An arginine on a strand of the target, a NUDIX domain-containing protein from Streptomycetaceae, is the most distinctive residue of this site. It offers a binder a charged tip, a long stem to lean on and a backbone open to hydrogen bonding.

Target sequence: MTPHTPAGPVRAAGCVLWRRAPSGDGIELALVHRPKYGDWSWPKGKLNRAEREDARCGERRAARREVREETGMECELGAPLPTMRYLAQGRPKVVSYWAAEATDGEFAVNREVDRLLWLSPRDARRHLTYDHDRPLVDALLNTLHQVCD

Starting design, a 75-residue helical minibinder: DEKKEKIKELWKEFEKKVKKLVKELKEENPDKEKIYSLYQKEAMKVEVYMNANGYADEFKETMFKKDEKYAVIFQ

Predicted structure:
């Protein structure tokens, strides 16, 4: 029987999900609220077994799946963003992130997420609960300068 | 090409440094948090270069395998 308990880090994937602001100027970033933890963060979640076993595409599939599950949005993945590596309760955690443009869909409350906010980059920085999430705002903005050209 | 040769060099330096970290884990009373922090820094050195040069997908695939190879660091 292959390991049922992972020997390596907790693996997760997610997105900095963005859209053009309805006001017509700038962009907005999606933050999700998890009532179990009372926090605001990027949409992300653990890789399932099939995703962990696919080193080539598994993390991308997980990132897109987690956006769909947590925000109700379909998205187009763009540039990869820096990987976040930190300890959670003494256990190493690795979160792979992607820039993702929202293309379709609508948020509905679900098992893990009860609110979604679309915020300017400035407001997103202030609203994120954890310091380790904040650098991804700038990482996203840097990738969009290249894409907009 | 020049970029591919640099990437090979970066991965060689990564392996060299990380093998030393694994040896430190075998010492009496290793500083696990420091060792993990150093592992993260070595990974980031490679990530920054590969992302900037159009190899971001290759980095993530390769680094996924490195994390598996060096799973002992995550205990």
């Amino acid at each position: 029987m292959t390991p049922h308990t992972p020997a390596g880090p907790v693996r997760a994937a997610g997105c900095v999900l963005w859209r053009r602001a309805p006001s017509g100027d700038g962009i907005e970033l999606a933050l999700v609220h998890r009532p179990k933890y009372g926090d605001w963060s990027w949409p992300k979640g653990k890789l399932n077994r099939a995703e962990r076993e696919d080193a080539r595409c598994g993390e991308r599939r997980a990132a897109r799946r987690e956006v769909r599950e947590e925000t109700g949005m379909e998205c187009e993945l763009g540039a990869p963003l820096p990987t976040m590596r930190y300890l959670a309760q003494g256990r190493p955690k690795v979160v792979s992130y992607w820039a993702a443009e929202a293309t379709d869909g609508e948020f509905a409350v679900n098992r893990e997420v009860d609110r979604l906010l679309w915020l300017s980059p400035r407001d997103a920085r202030r609203h994120l609960t954890y310091d380790h999430d904040r650098p991804l705002v700038d990482a996203l903005l840097n990738t969009l300068h290249q894409v907009c050209d | 090409d020049e970029k591919k040769e640099k990437i090979k060099e970066l991965w060689k330096e990564f392996e060299k440094k990380v093998k030393k970290l694994v040896k430190e884990l075998k010492e009496e009373n290793p500083d696990k948090e420091k060792i993990y922090s150093l592992y993260q820094k070595e990974a980031m050195k490679v990530e920054v270069y590969m992302n900037a040069n159009g190899y971001a997908d290759e980095f993530k695939e390769t680094m996924f395998k490195k994390d598996e190879k060096y799973a002992v660091i995550f205990q």

That arginine is R85, and binder helices 2 and 3 both reach it. Every mutation below is in the binder and is made on the baseline, the best design so far. All structures and outcomes come from computational prediction and scoring of the interface, not from measurement.

What does F64D/F74N do in helix 3? It ranks far lower than the start. F64 lies against target R11, R52, A55 and E59, while F74 covers target G8, P9 and P92. With small polar groups replacing both rings, the binder has no reliable placement, possibly for lack of packing surface.

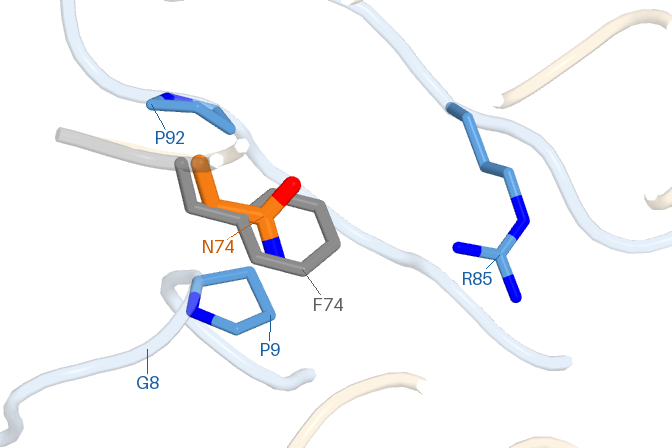
F74N near target G8, P9, R85 and P92, with the old side chain gray, the new one orange and target residues blue. The close-ups each come from a single predicted structure, whose polar contacts are dashed; a bond that most other predictions lack is treated as absent in the text.

How does Y36Q/K60V fare? It ranks far worse, and its position is uncertain. Y36 in helix 2 rests on target L87 and P92. K60 in helix 3 hydrogen bonds to target T83 and the L81 backbone, which a valine side chain cannot do.

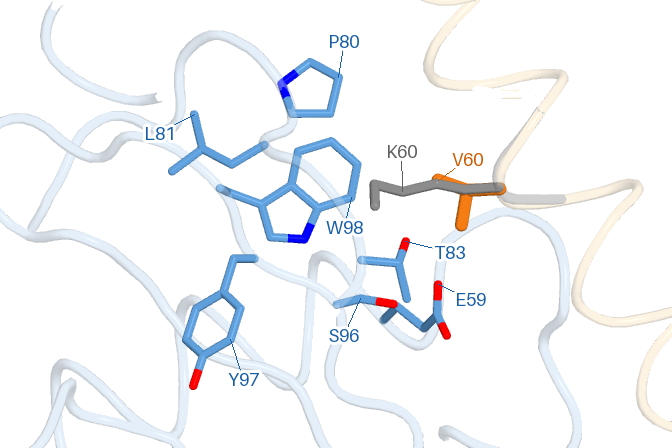
K60V near target P80, L81, T83 and W98.

What happens with E47Q/F64Y? Predicted binding is much weaker, with no dependable pose. E47 in helix 2 hydrogen bonds to the side chain and backbone of target T83. An amide may suit that pairing less well, or the added hydroxyl at 64 may fit poorly near target R11.

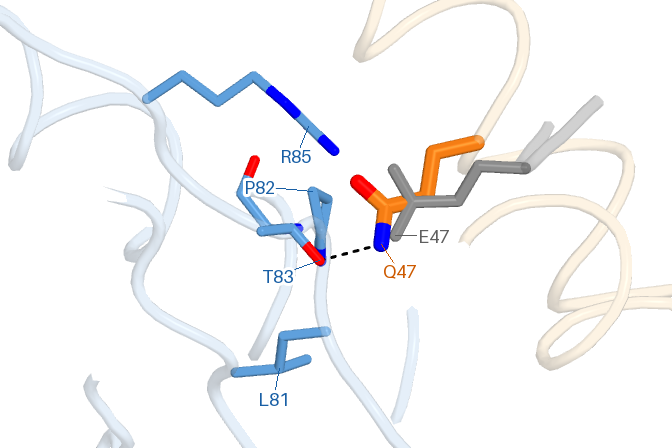
E47Q beside target P82, T83 and R85.

Where does Y36L/F74V rank? It ranks lower. In a shifted pose, L36 meets target R85, Y86 and L87 but loses P92, and V74 keeps only target P9. Binder Y39 and Q40 gain contacts, which apparently do not make up for the missing rings.

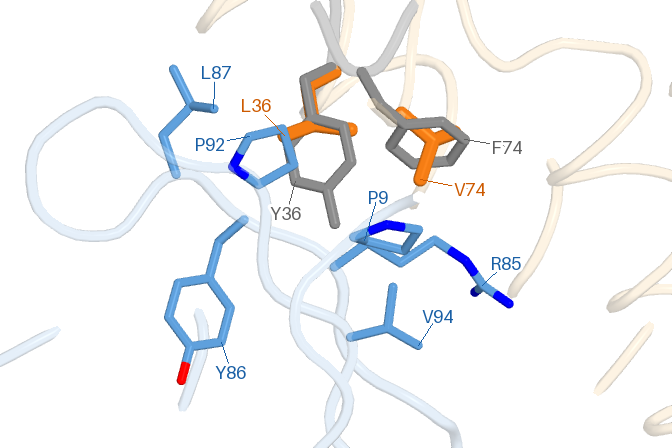
Y36L/F74V with target P9, R85, Y86, L87 and P92.

What comes of F59I/K60I in helix 3? The pair is computed to be strongly unfavorable and cannot be placed reliably. F59 has no lasting target contact, though it may support the binder's fold. Isoleucine at 60 removes the amine that bonds to target L81 and T83.

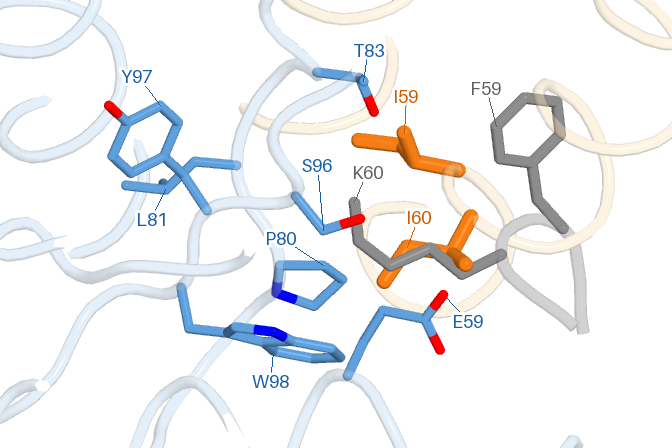
F59I/K60I near target L81, T83 and W98.

How does F64P/D67N perform? It is far inferior by the score, and the binder finds no definite position. F64 packs on target R11 and hydrogen bonds to it through its own backbone, while D67 forms salt bridges with target R11 and R85. Proline may distort helix 3 at this point, and asparagine lacks the charge that pairs with the two arginines.

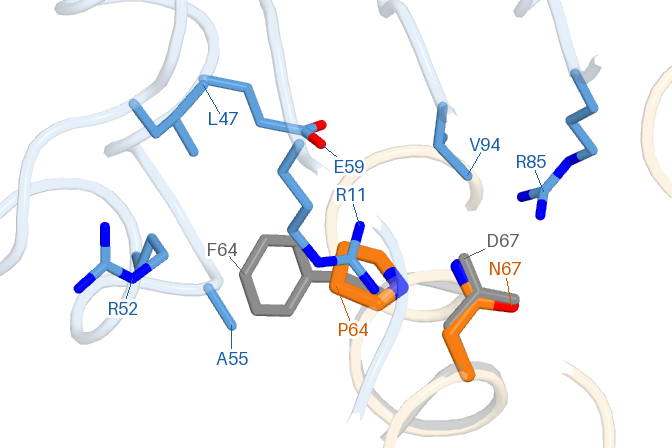
F64P/D67N near target R11, E59, R85 and V94.

And K60I/F74V? This step also ranks far lower, with no clear docking arrangement. It removes the amine that bonds to target L81 and T83, along with the ring over target P9 and P92. Each replacement of K60 so far accompanies a large loss, suggesting that lysine matters, although none of these steps changes it alone.

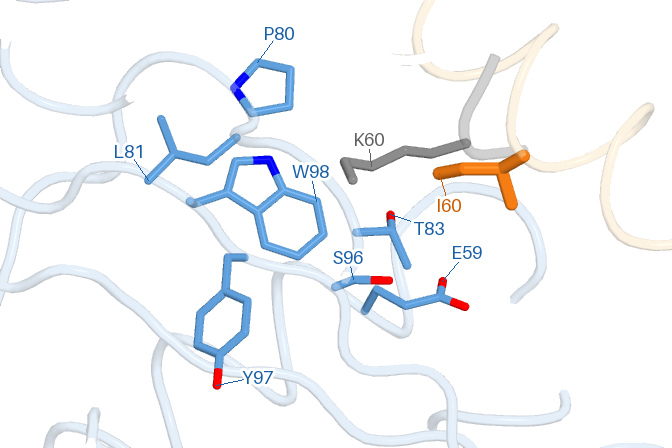
K60I facing target E59, T83, S96 and W98.

What is the effect of Q40N/E61Y? It is predicted to bind much more tightly and becomes the baseline. N40 in helix 2 keeps the glutamine's packing and hydrogen bond to the target R85 backbone, using a shorter side chain. Y61 in helix 3 gives up the contact with target R56.

The pose shifts, bringing binder Y39 against R85 and binder D67 against R85 and target V94. Salt bridges from binder D57 to target R60 and from D67 to target R11 are lost. The shorter amide may draw helix 2 closer to the strand, but this step does not separate the two mutations.

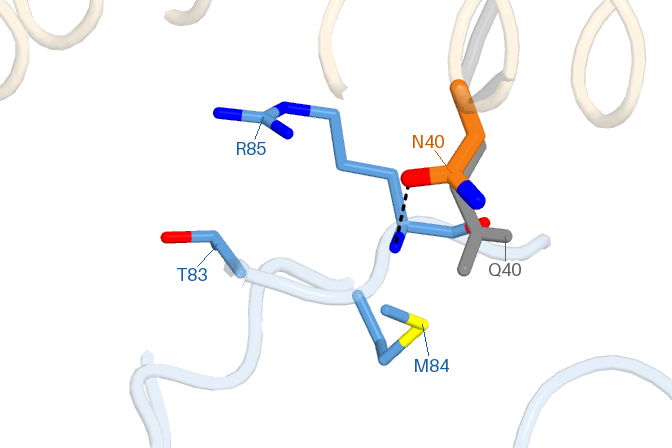
Q40N beside target T83, M84 and R85.

How does D67F/E68I compare? It is far inferior by the score, and its pose is unresolved. In the new baseline, these helix 3 acids form salt bridges, D67 with target R85 and E68 with target R11. Hydrophobic side chains cannot supply that charge pairing.

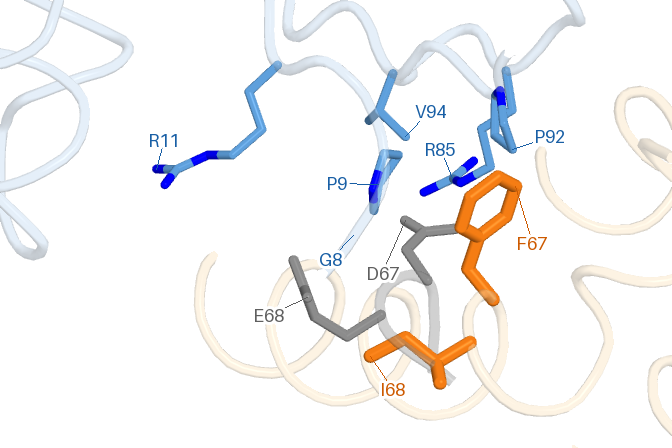
D67F/E68I near target R11, R85 and V94.

What about E42L/M44F in helix 2? It ranks far worse, without a trustworthy placement. E42 makes no steady target contact, whereas M44 lies on target P82 and M84. A rigid ring may fit there less easily than flexible methionine.

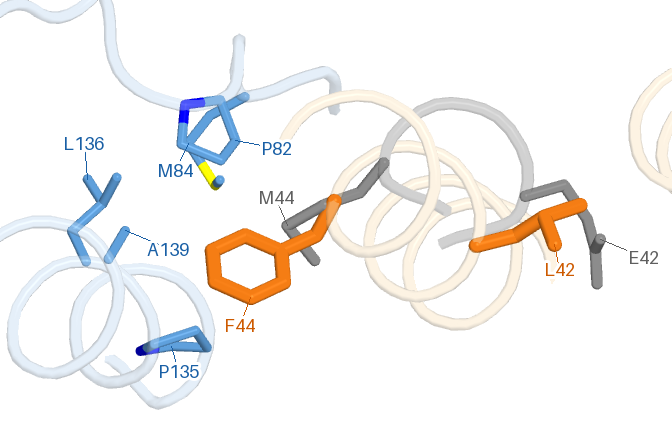
E42L/M44F near target P82 and M84.

Does F64E/A71T change the ranking? It ranks far lower, leaving the pose in doubt. F64 now leans only on target R11, and A71 in helix 3 sits against target G8, P9 and P92. Branched threonine may crowd that spot, though either mutation could be responsible.

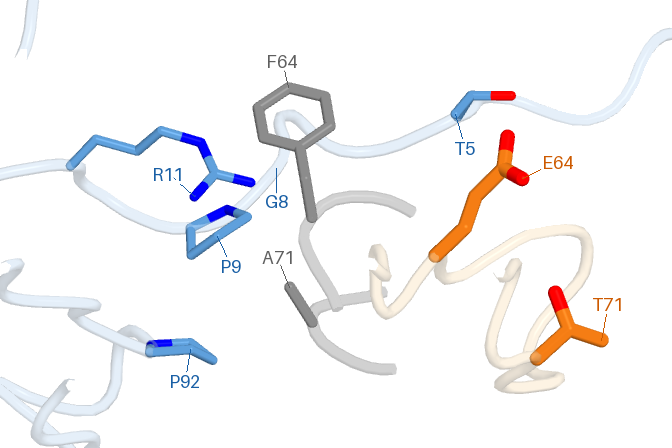
F64E/A71T with target G8, P9, R11 and P92.

What follows from Y36F/A71K? Binding is predicted to be much weaker, and no settled pose emerges. Y36, now spanning target R85, Y86, L87 and P92, loses its hydroxyl. Position 71 receives a long, charged side chain where there may be little room.

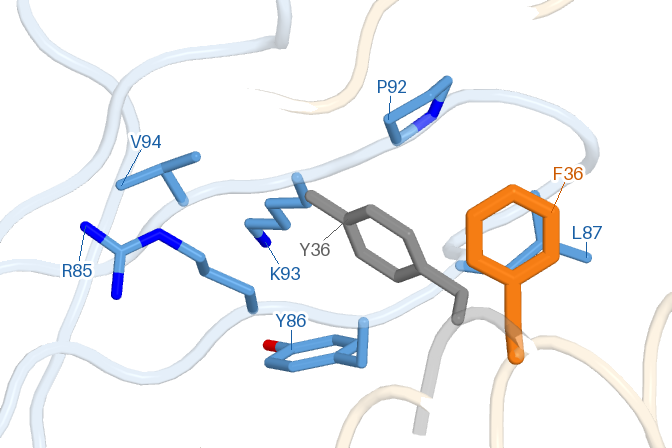
Y36F against target R85, Y86, L87 and P92.

How does N51H/F74R turn out? It ranks far worse and has no reliable pose. N51 in helix 2 only grazes target P80 and L81, and F74 no longer holds a steady contact in this baseline. The contacts do not explain the loss.

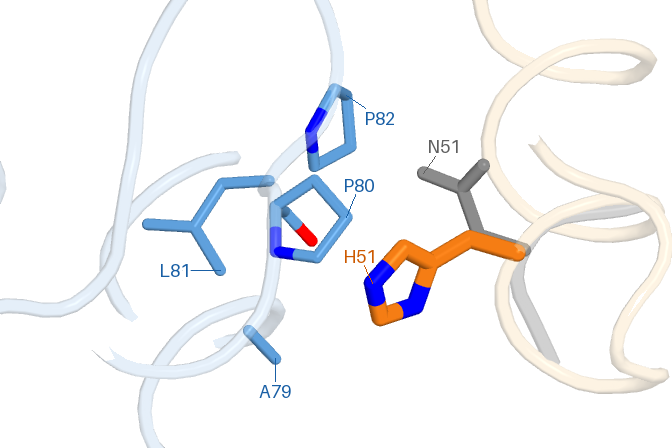
N51H near target P80, L81 and P82.

What does S37D/F64E bring? It is computed to be very unfavorable, with uncertain docking. S37 in helix 2 has no lasting target partner, and the ring at 64 leaves target R11. Aspartate tends to destabilize the middle of a helix, which might contribute.

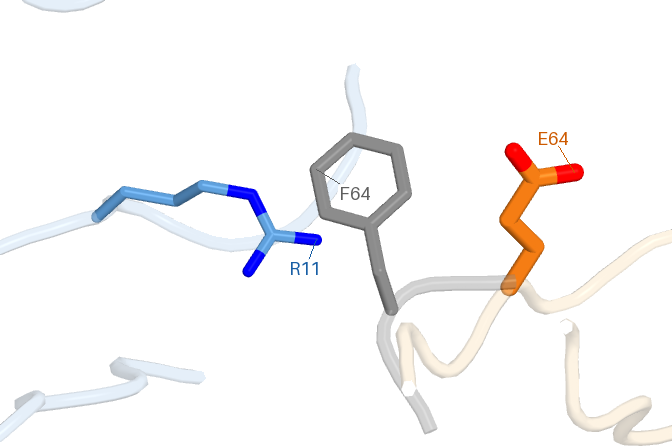
F64E beside target R11.

Where does E33L/V72M land? It ranks far below the baseline and cannot be positioned with confidence. E33 in helix 2 touches target L87, and V72 in helix 3 touches target P6. Both replacements could plausibly pack there too, so the cause is unclear.

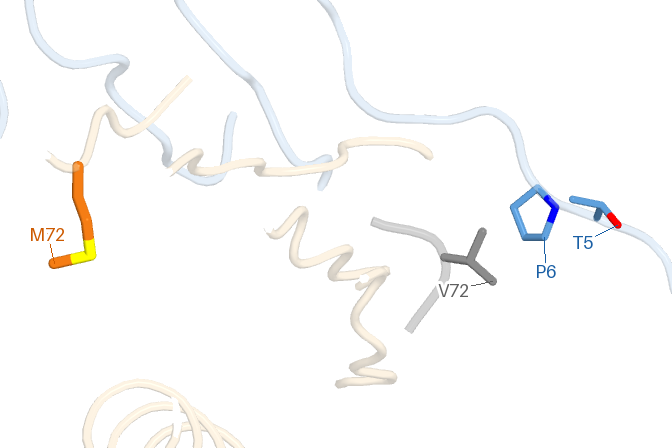
V72M near target T5 and P6.

What happens with D67P/Q75Y? It ranks far lower. P67 loses the salt bridge to target R85 and the packing on R85 and V94, and proline may also distort helix 3. At the binder's end, Y75 rests on target P9, whereas Q75 bonds to the target A7 backbone and touches P92. The pose shifts, and a new salt bridge from binder E47 to R85 evidently does not compensate.

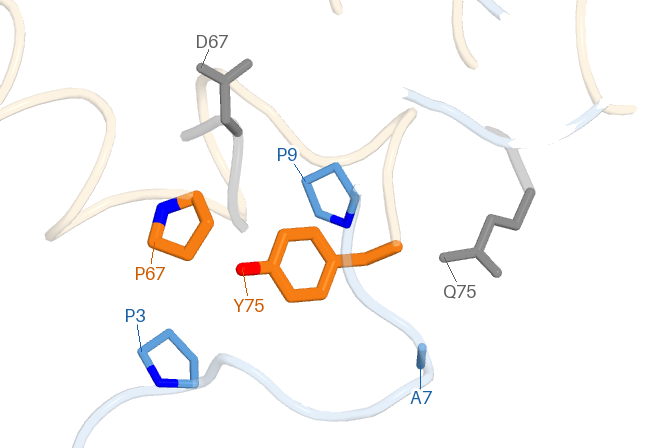
D67P/Q75Y with target P3, A7 and P9.

How does Y61E/F64E fare? It ranks higher and is carried forward as the baseline. Position 61 returns to glutamate, still without a steady target contact. E64 trades the ring's packing on target R11 for a hydrogen bond from its own backbone to R11, and binder K60 gains a hydrogen bond to target S96.

An acid may suit the nearby arginine, but neither mutation can be credited alone. Since F64E also appears in two steps that rank far lower, its partners there, A71T and S37D, become the likelier causes of those losses.

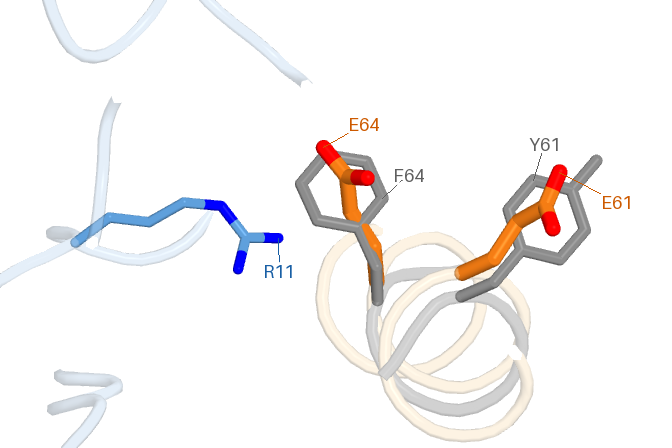
Y61E/F64E with target R11.

What does Y39Q/Q75D do? It is far inferior by the score. Q39 in helix 2 loses the ring's contact with target R85, and D75 keeps neither the bond to target A7 nor the contact with P92. Elsewhere, binder A43 leaves target R85, M44 leaves target P82, and K60 loses its salt bridge to target E59.

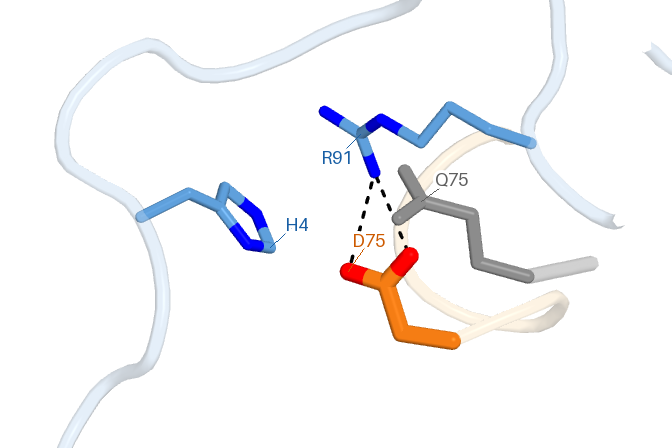
Q75D near target H4 and R91.

And E47I/A71P? It is predicted to bind far more weakly, with no dependable pose. Isoleucine cannot reproduce the hydrogen bonds from E47 to target T83. Proline may bend helix 3 where A71 meets target G8, P9 and P92.

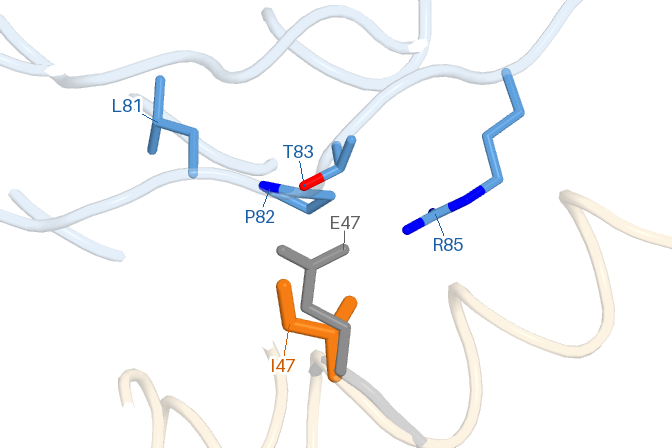
E47I beside target P82, T83 and R85.

The best design overall is the baseline reached with Y61E/F64E. Because position 61 reverts, it differs from the start only by Q40N/F64E. It ranks far higher than the start, and its interface is predicted with confidence.

Final sequence: DEKKEKIKELWKEFEKKVKKLVKELKEENPDKEKIYSLYNKEAMKVEVYMNANGYADEFKETMEKKDEKYAVIFQ

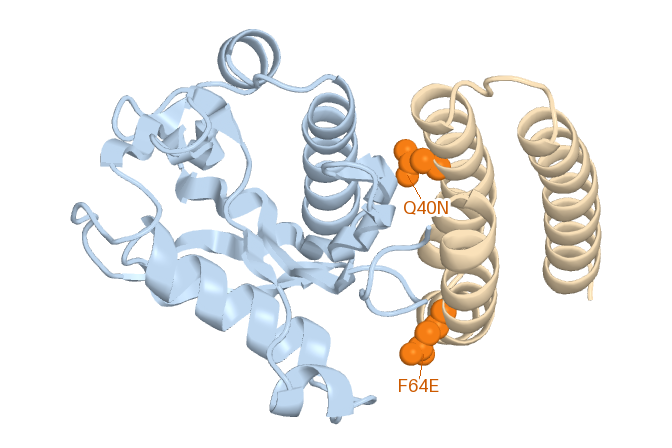
The final complex, with the target pale blue, the binder pale orange and the side chains that differ from the start as orange spheres.

The predictions favor a binder that surrounds target R85 and hydrogen bonds along its strand. On helix 2, that means tyrosines at 36 and 39, a short amide at 40 for the R85 backbone, a small residue at 43, flexible methionine at 44 and glutamate at 47 for target T83.

On helix 3, they favor lysine at 60 for target E59 and S96, and acids at 67 and 68 for target R85 and R11. Position 64 can be glutamate, at least alongside N40 and E61. Alanine at 71 and glutamine at 75 suit the target's proline-rich loops.

The changes to avoid are hydrophobic replacements at 47, 60, 67 and 68, loss of the tyrosine rings, added bulk at 71 and proline within helix 3. Because the mutations all come in pairs, each of these single-position preferences remains an inference.